Student: The binder covers a patch of helices, loops and strand residues on a bacterial nuclear transport factor 2 family protein.

The target sequence is: MTEDEARSFAADWIEAWNSHDLDRIMTHYAEDLVLVSPIAAQLLNDPAGIVRGKDSLREYFQKGLNAFPQLRFDLIEVMRGLSSIVLYYKNQKGTKSGEFMELNPQRKITRVVANYSA

The starting minibinder is: SLVERFFRELRRRSRRDPEFARVAERFIEIVRGDEEYYASFERILRDGDEVDAAFFALMVLYYMDGGSGAPEAMQSLVRAAKSIARELAAQ

Predicted complex (target, then binder):
Amino acid sequence: MTEDEARSFAADWIEAWNSHDLDRIMTHYAEDLVLVSPIAAQLLNDPAGIVRGKDSLREYFQKGLNAFPQLRFDLIEVMRGLSSIVLYYKNQKGTKSGEFMELNPQRKITRVVANYSA
Amino acid sequence: SLVERFFRELRRRSRRDPEFARVAERFIEIVRGDEEYYASFERILRDGDEVDAAFFALMVLYYMDGGSGAPEAMQSLVRAAKSIARELAAQ
Repeated sequence: MTEDEARSFAADWIEAWNSHDLDRIMTHYAEDLVLVSPIAAQLLNDPAGIVRGKDSLREYFQKGLNAFPQLRFDLIEVMRGLSSIVLYYKNQKGTKSGEFMELNPQRKITRVVANYSA
Repeated sequence: SLVERFFRELRRRSRRDPEFARVAERFIEIVRGDEEYYASFERILRDGDEVDAAFFALMVLYYMDGGSGAPEAMQSLVRAAKSIARELAAQ
């Protein structure tokens, strides 16, 4: 994955979230994606913390957008691997998040691991 | 208000569990101290369901402010948030 590809992907992902456009957000994800999150682990009472597939993910993201109508992300840095990226960003309150994302050849997210400030 | 009624009941339910009380008080402090969070939670308690209330509490503590606690205390918060939200909606 080139630097330009990683920066373009990160910018588009941030812009989609800042538009609060759930359809646009979901275009970044593969049909068979998994999301791993400590929030999901608690909400589902399942230590694996997994949300699977676009339908479940859409429902999960809708709740976040509904709860925080002022939600806004500012990218701090994107880090690239062979077929993966890490997005490091802050929200409108200055709290930081880190997301590891595996991408398929079509540059859709197949696995995301969400990490939050300690 | 619905938010203040939620807070009163949350304090009552967490009183005898120090780890639960700590995350409960942290949630109350954050929401009471932020007009946007307070307004959002009032809307959620008014218009949403019990899952929305629990999700908001988790997001506030994990994502928006980094004030989460031990997994068992967070589960106590989730269960209480769901139960309280259901009771307030029934009134």

What is that surface like?

Tutor: It mixes hydrophobic side chains, including Ile39, Leu43 and Phe68, with polar ones such as Gln42, Lys63 and Lys93. All the structures and outcomes we discuss are computed, not measured.

Student: Binder Tyr63, in helix 4, rests against target Phe73 and Tyr116. How does Tyr63His alter recognition?

Tutor: Predicted recognition is about the same, so the starting sequence remains our working design. Histidine keeps Tyr116 but loses Phe73, suggesting that contact is dispensable.

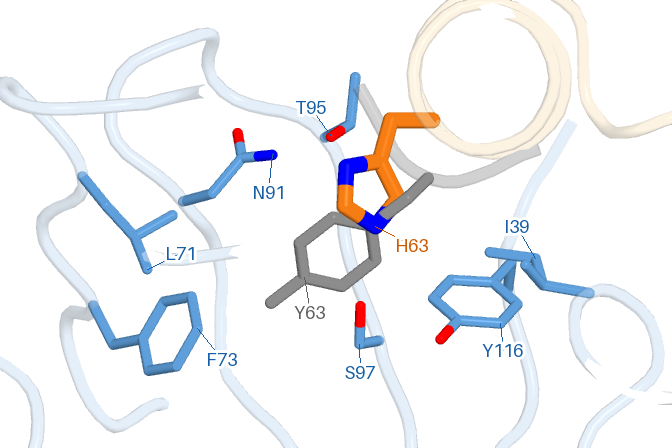
Tyr63His, with the old side chain gray, the new one orange, and target residues including Phe73 and Tyr116 blue. Each close-up shows one of several predicted models, with close polar atoms joined by dashes; the text counts only contacts that most of the models share.

Student: Binder Tyr37, in helix 3, touches target Phe68 and Lys93. After Tyr37Phe, is binding more or less avid?

Tutor: More avid, by prediction, and Phe37 joins the working design. Both contacts persist, so they don't explain the gain; perhaps this spot suits a ring with no hydroxyl to desolvate.

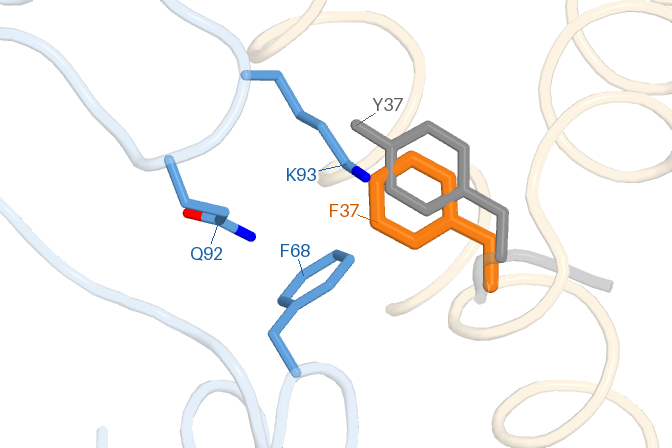
Tyr37Phe beside target Phe68, Gln92 and Lys93.

Student: Binder Tyr62, in helix 4, meets target Pro38, Ile39 and Tyr116. Would swapping the working design for the Tyr62Leu variant improve our hit?

Tutor: No, a predicted setback. Leucine retains only Ile39, and binder Pro71 and Gln75 lose backbone hydrogen bonds to target Gln42. It probably cannot span the ring's patch.

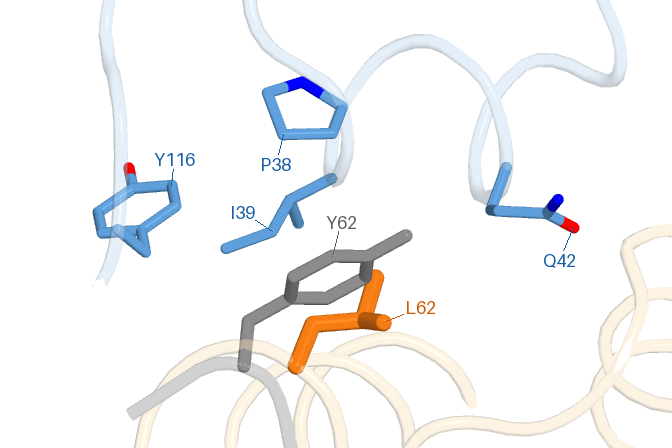
Tyr62Leu near target Pro38, Ile39 and Tyr116.

Student: Binder Leu58, also in helix 4, nestles among target Ile39, Gln42 and Leu43. Say whether Leu58Asn raises binding.

Tutor: It doesn't; it sharply lowers predicted binding. Asparagine touches Ile39 and hydrogen-bonds to its backbone but leaves Gln42 and Leu43, apparently a poor exchange for hydrophobic packing.

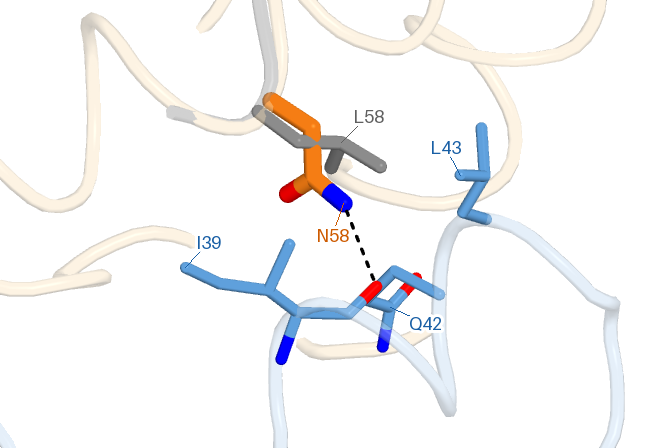
Leu58Asn among target Ile39, Gln42 and Leu43.

Student: Binder Val78, in helix 5, leans on target Gln42. How does Val78Ala alter recognition?

Tutor: Modelled recognition worsens. Alanine only grazes Gln42, and binder Gln75 loses hydrogen bonds to it, so valine's bulk may help hold that target residue in place.

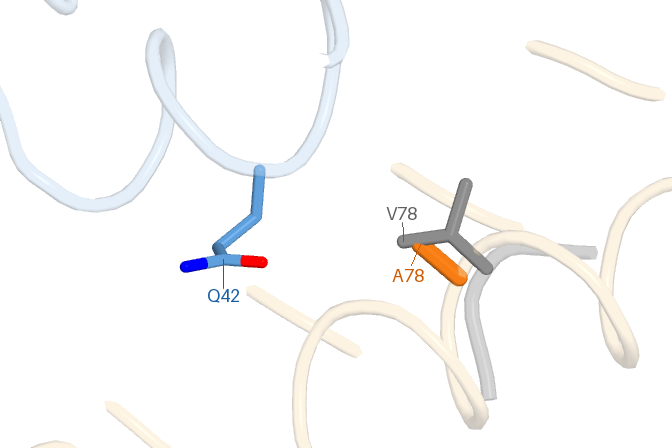
Val78Ala beside target Gln42.

Student: Binder Glu36, in helix 3, lies against target Gln70. Does the Glu36Tyr variant bind more or less avidly?

Tutor: Far less avidly, the prediction says. Tyrosine still touches Gln70, while binder Ile44 parts from target Ala67. That hardly explains so large a drop, though losing negative charge near target Lys93 might contribute.

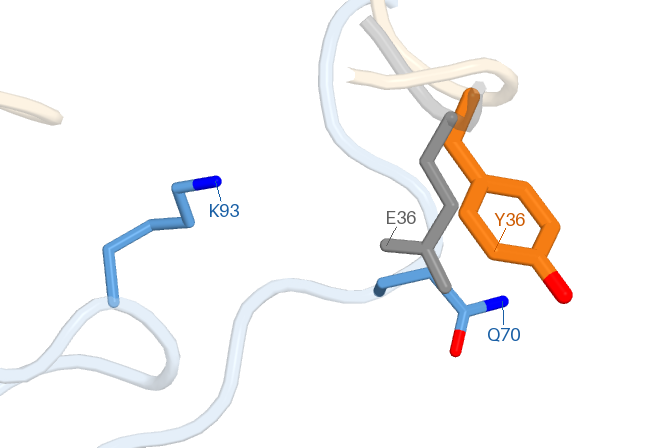
Glu36Tyr with target Gln70 and Lys93.

Student: Binder Met74, in helix 5, contacts target Gln42. Would adopting Met74Pro improve our hit?

Tutor: No, a setback is expected. Proline still meets Gln42, but contacts shift elsewhere, with binder Tyr62 losing target Tyr116. Proline lacks an amide hydrogen and may distort the helix.

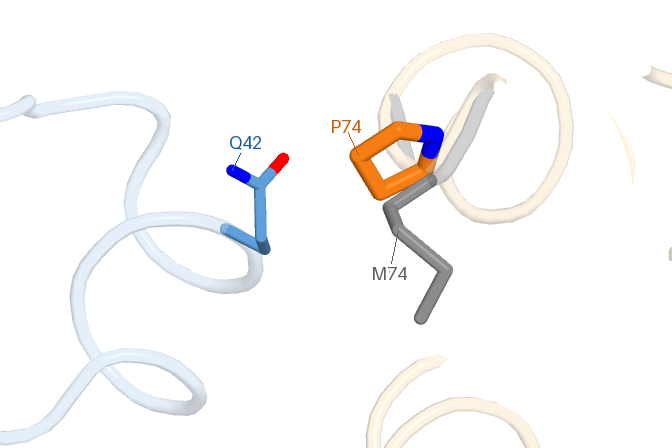
Met74Pro next to target Gln42.

Student: Binder Phe55, in helix 4, sits against target Ile39, Leu43, Tyr60 and Lys63. Say whether Phe55Asp raises binding.

Tutor: It doesn't; computed binding falls steeply. Aspartate keeps Leu43 and forms a salt bridge with Lys63, but loses Ile39 and Tyr60. An ion pair seemingly cannot replace a ring in this largely hydrophobic site.

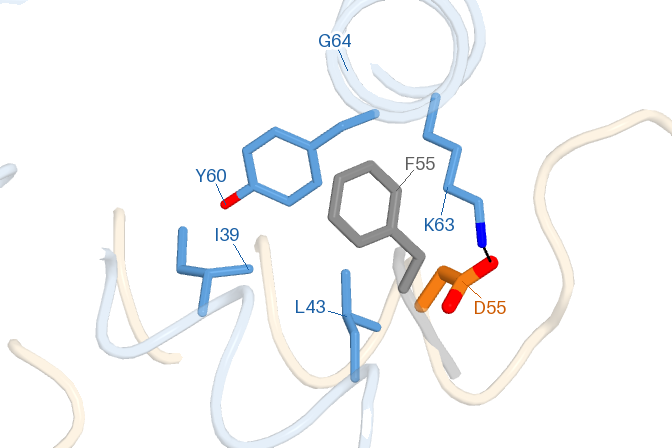
Phe55Asp amid target Ile39, Leu43, Tyr60 and Lys63.

Student: Back at binder Tyr62, over target Pro38, Ile39 and Tyr116, how does Tyr62Lys alter recognition?

Tutor: Recognition is predicted to worsen. Lysine holds only Ile39, and binder helix 5 loses contacts with target Gln42. A flexible chain is probably no substitute for a broad ring.

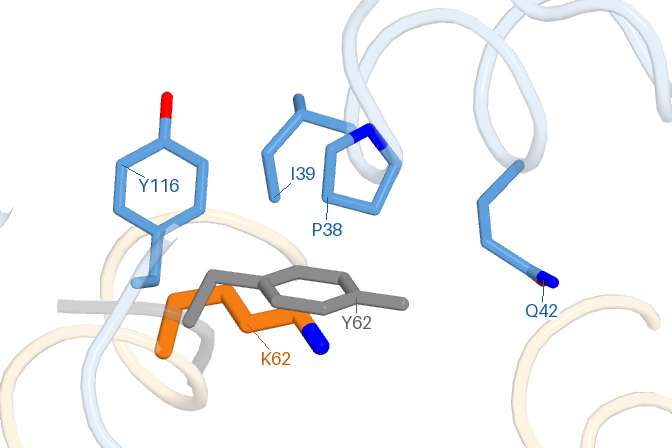
Tyr62Lys near target Pro38, Ile39 and Tyr116.

Student: And with Tyr62Arg on that same patch, is binding more or less avid?

Tutor: Less avid, as modelled. Arginine touches target Ile39 and hydrogen-bonds to Gln42, yet misses Pro38 and Tyr116, as leucine and lysine do. That shared loss points to tyrosine's shape.

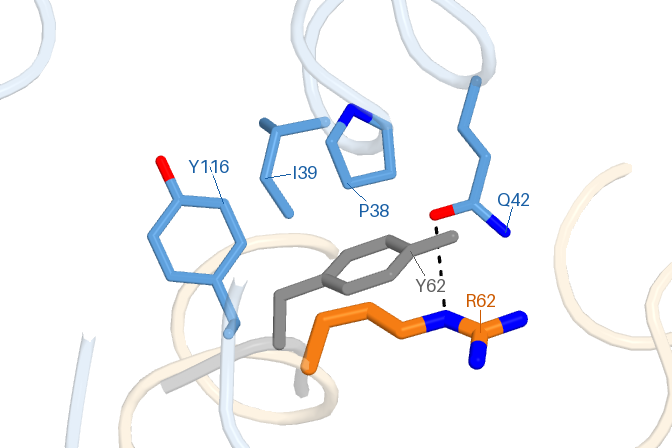
Tyr62Arg with target Pro38, Ile39, Gln42 and Tyr116.

Student: Binder Leu58 fits against target Ile39, Gln42 and Leu43. Would switching to Leu58Gly improve our hit?

Tutor: No, a large predicted setback. Glycine makes no lasting target contact, likely leaving a gap, and its flexibility may loosen the helix.

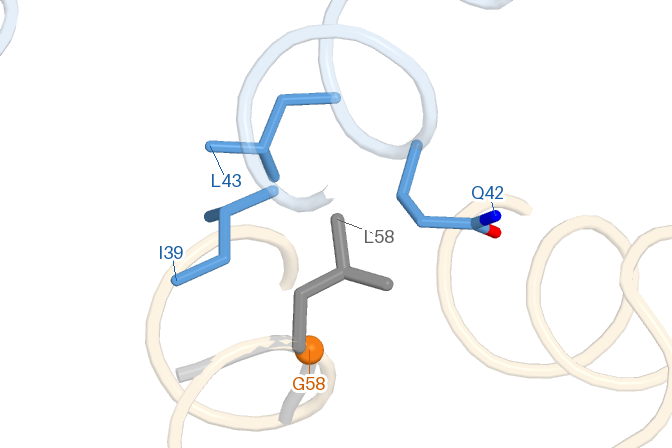
Leu58Gly facing target Ile39, Gln42 and Leu43.

Student: Binder Gln75, in helix 5, touches target Asn45 and hydrogen-bonds to target Gln42 through both backbone and side chain. Say whether Gln75His raises binding.

Tutor: It doesn't; it greatly lowers expected binding. The backbone bond and Asn45 contact survive, but the side-chain bonds vanish. Histidine presumably cannot match the amide's geometry.

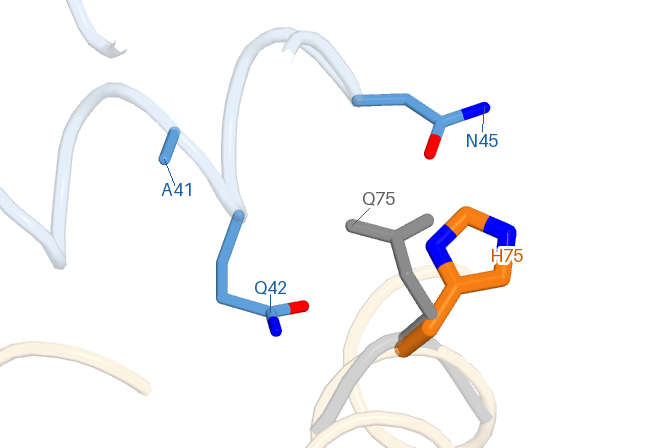
Gln75His beside target Gln42 and Asn45.

Student: How does Gln75Arg, replacing that same partner of target Gln42 and Asn45, alter recognition?

Tutor: Predicted recognition worsens. Only the backbone bond to Gln42 remains, again suggesting that glutamine fits better. The contacts don't explain why arginine costs less than histidine.

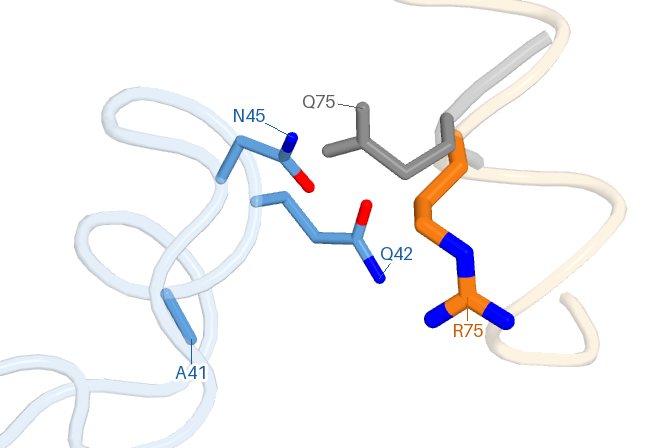
Gln75Arg beside target Gln42 and Asn45.

Student: Leu58Phe puts a ring where the binder's leucine meets target Ile39, Gln42 and Leu43. Does it bind more or less avidly?

Tutor: Much less avidly, by prediction. The ring keeps Ile39 and Gln42 but misses Leu43, and binder Phe55 loses target Tyr60. With asparagine and glycine, this suggests the site needs leucine's shape as well as its hydrophobicity.

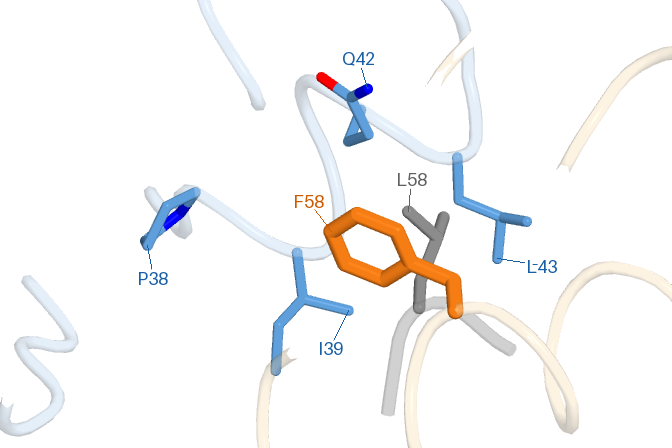
Leu58Phe among target Ile39, Gln42 and Leu43.

Student: Binder Asp34, in a loop, forms a salt bridge with target Lys93. Would taking Asp34Asn improve our hit?

Tutor: No, a computed setback. Asparagine scarcely reaches Lys93. It is similar in size but neutral, so the charge is probably what matters.

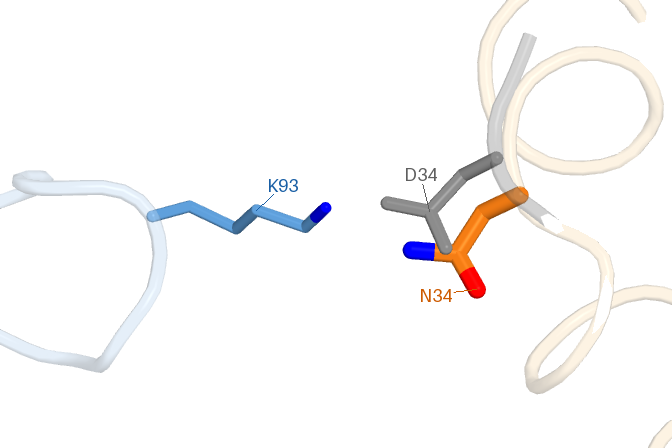
Asp34Asn near target Lys93.

Student: In the working design, binder Tyr63 touches target Tyr116, and its backbone hydrogen-bonds to target Thr95. Say whether Tyr63Leu raises binding.

Tutor: It does in the prediction, and Leu63 is carried forward. Leucine keeps Tyr116, while its backbone bond moves to target Asn91. Binder Met64 trades target Lys93 for Phe68 and a backbone bond to Thr95; binder Tyr62 gains target Gln42, though binder Met59 loses target Ile39. A compact nonpolar side chain may let this stretch settle better than tyrosine or histidine does.

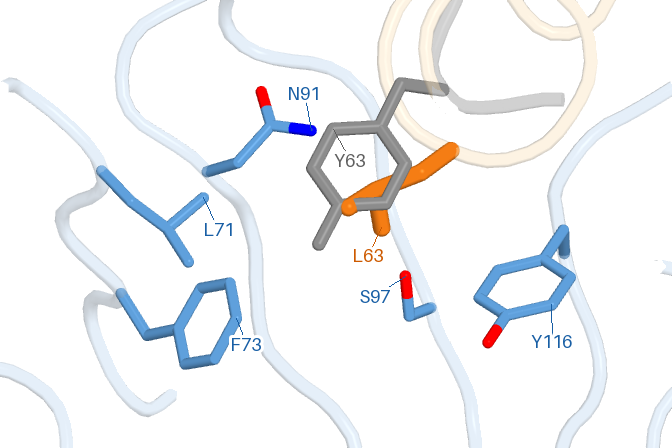
Tyr63Leu with target Phe73, Asn91 and Tyr116.

Student: Binder Phe37 rests on target Phe68 and Lys93. How does Phe37Leu alter recognition?

Tutor: Modelled recognition worsens, so Phe37 stays. Leucine keeps Phe68 but loses Lys93, which both aromatic residues reach. A ring seems better able to bridge them.

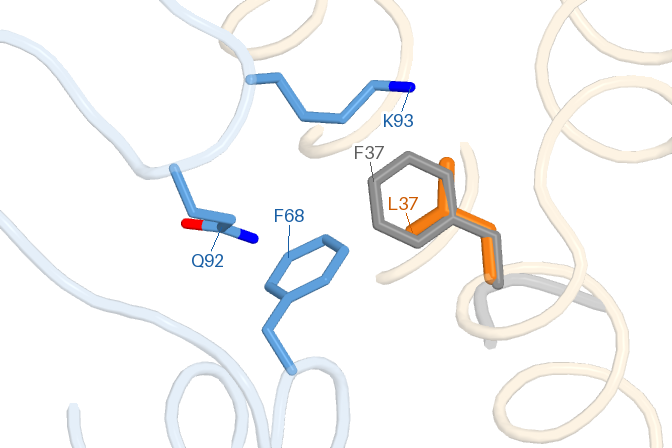
Phe37Leu beside target Phe68, Gln92 and Lys93.

Student: Which design comes out best overall?

Tutor: The one with the substitutions Tyr37Phe and Tyr63Leu. It is predicted to bind better than the start, with a confidently modelled interface.

Its sequence is: SLVERFFRELRRRSRRDPEFARVAERFIEIVRGDEEFYASFERILRDGDEVDAAFFALMVLYLMDGGSGAPEAMQSLVRAAKSIARELAAQ

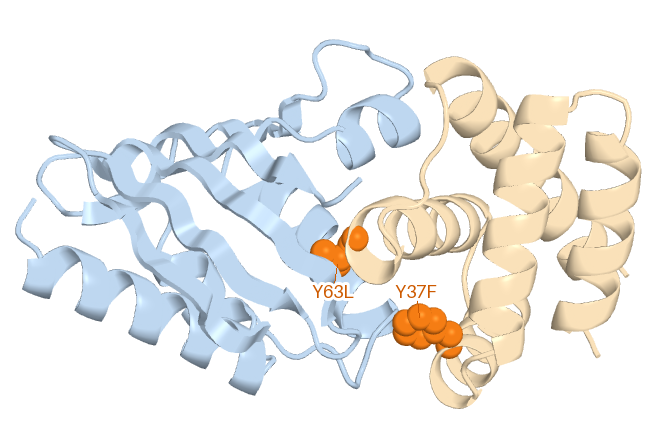
The final complex, with the target pale blue, the binder pale orange, and binder Phe37 and Leu63 as orange spheres.

Student: So what does this target want from a binder?

Tutor: The predictions favor a closely fitted hydrophobic face on binder helix 4: Phe55 and Leu58 against target Ile39 and Leu43, Tyr62 spanning target Pro38 and Tyr116, and a compact leucine at 63. On helix 3, they favor phenylalanine at 37, bridging target Phe68 and Lys93.

Around that core, they favor keeping the binder's acidic Asp34 and Glu36 near target Lys93, and its Met74, Gln75 and Val78 around target Gln42. They argue against proline at binder position 74, alanine at 78, and giving up the rings at 37 and 62. The heaviest predicted penalties come from aspartate at 55, tyrosine at 36, histidine at 75, and a polar, missing or oversized side chain at 58.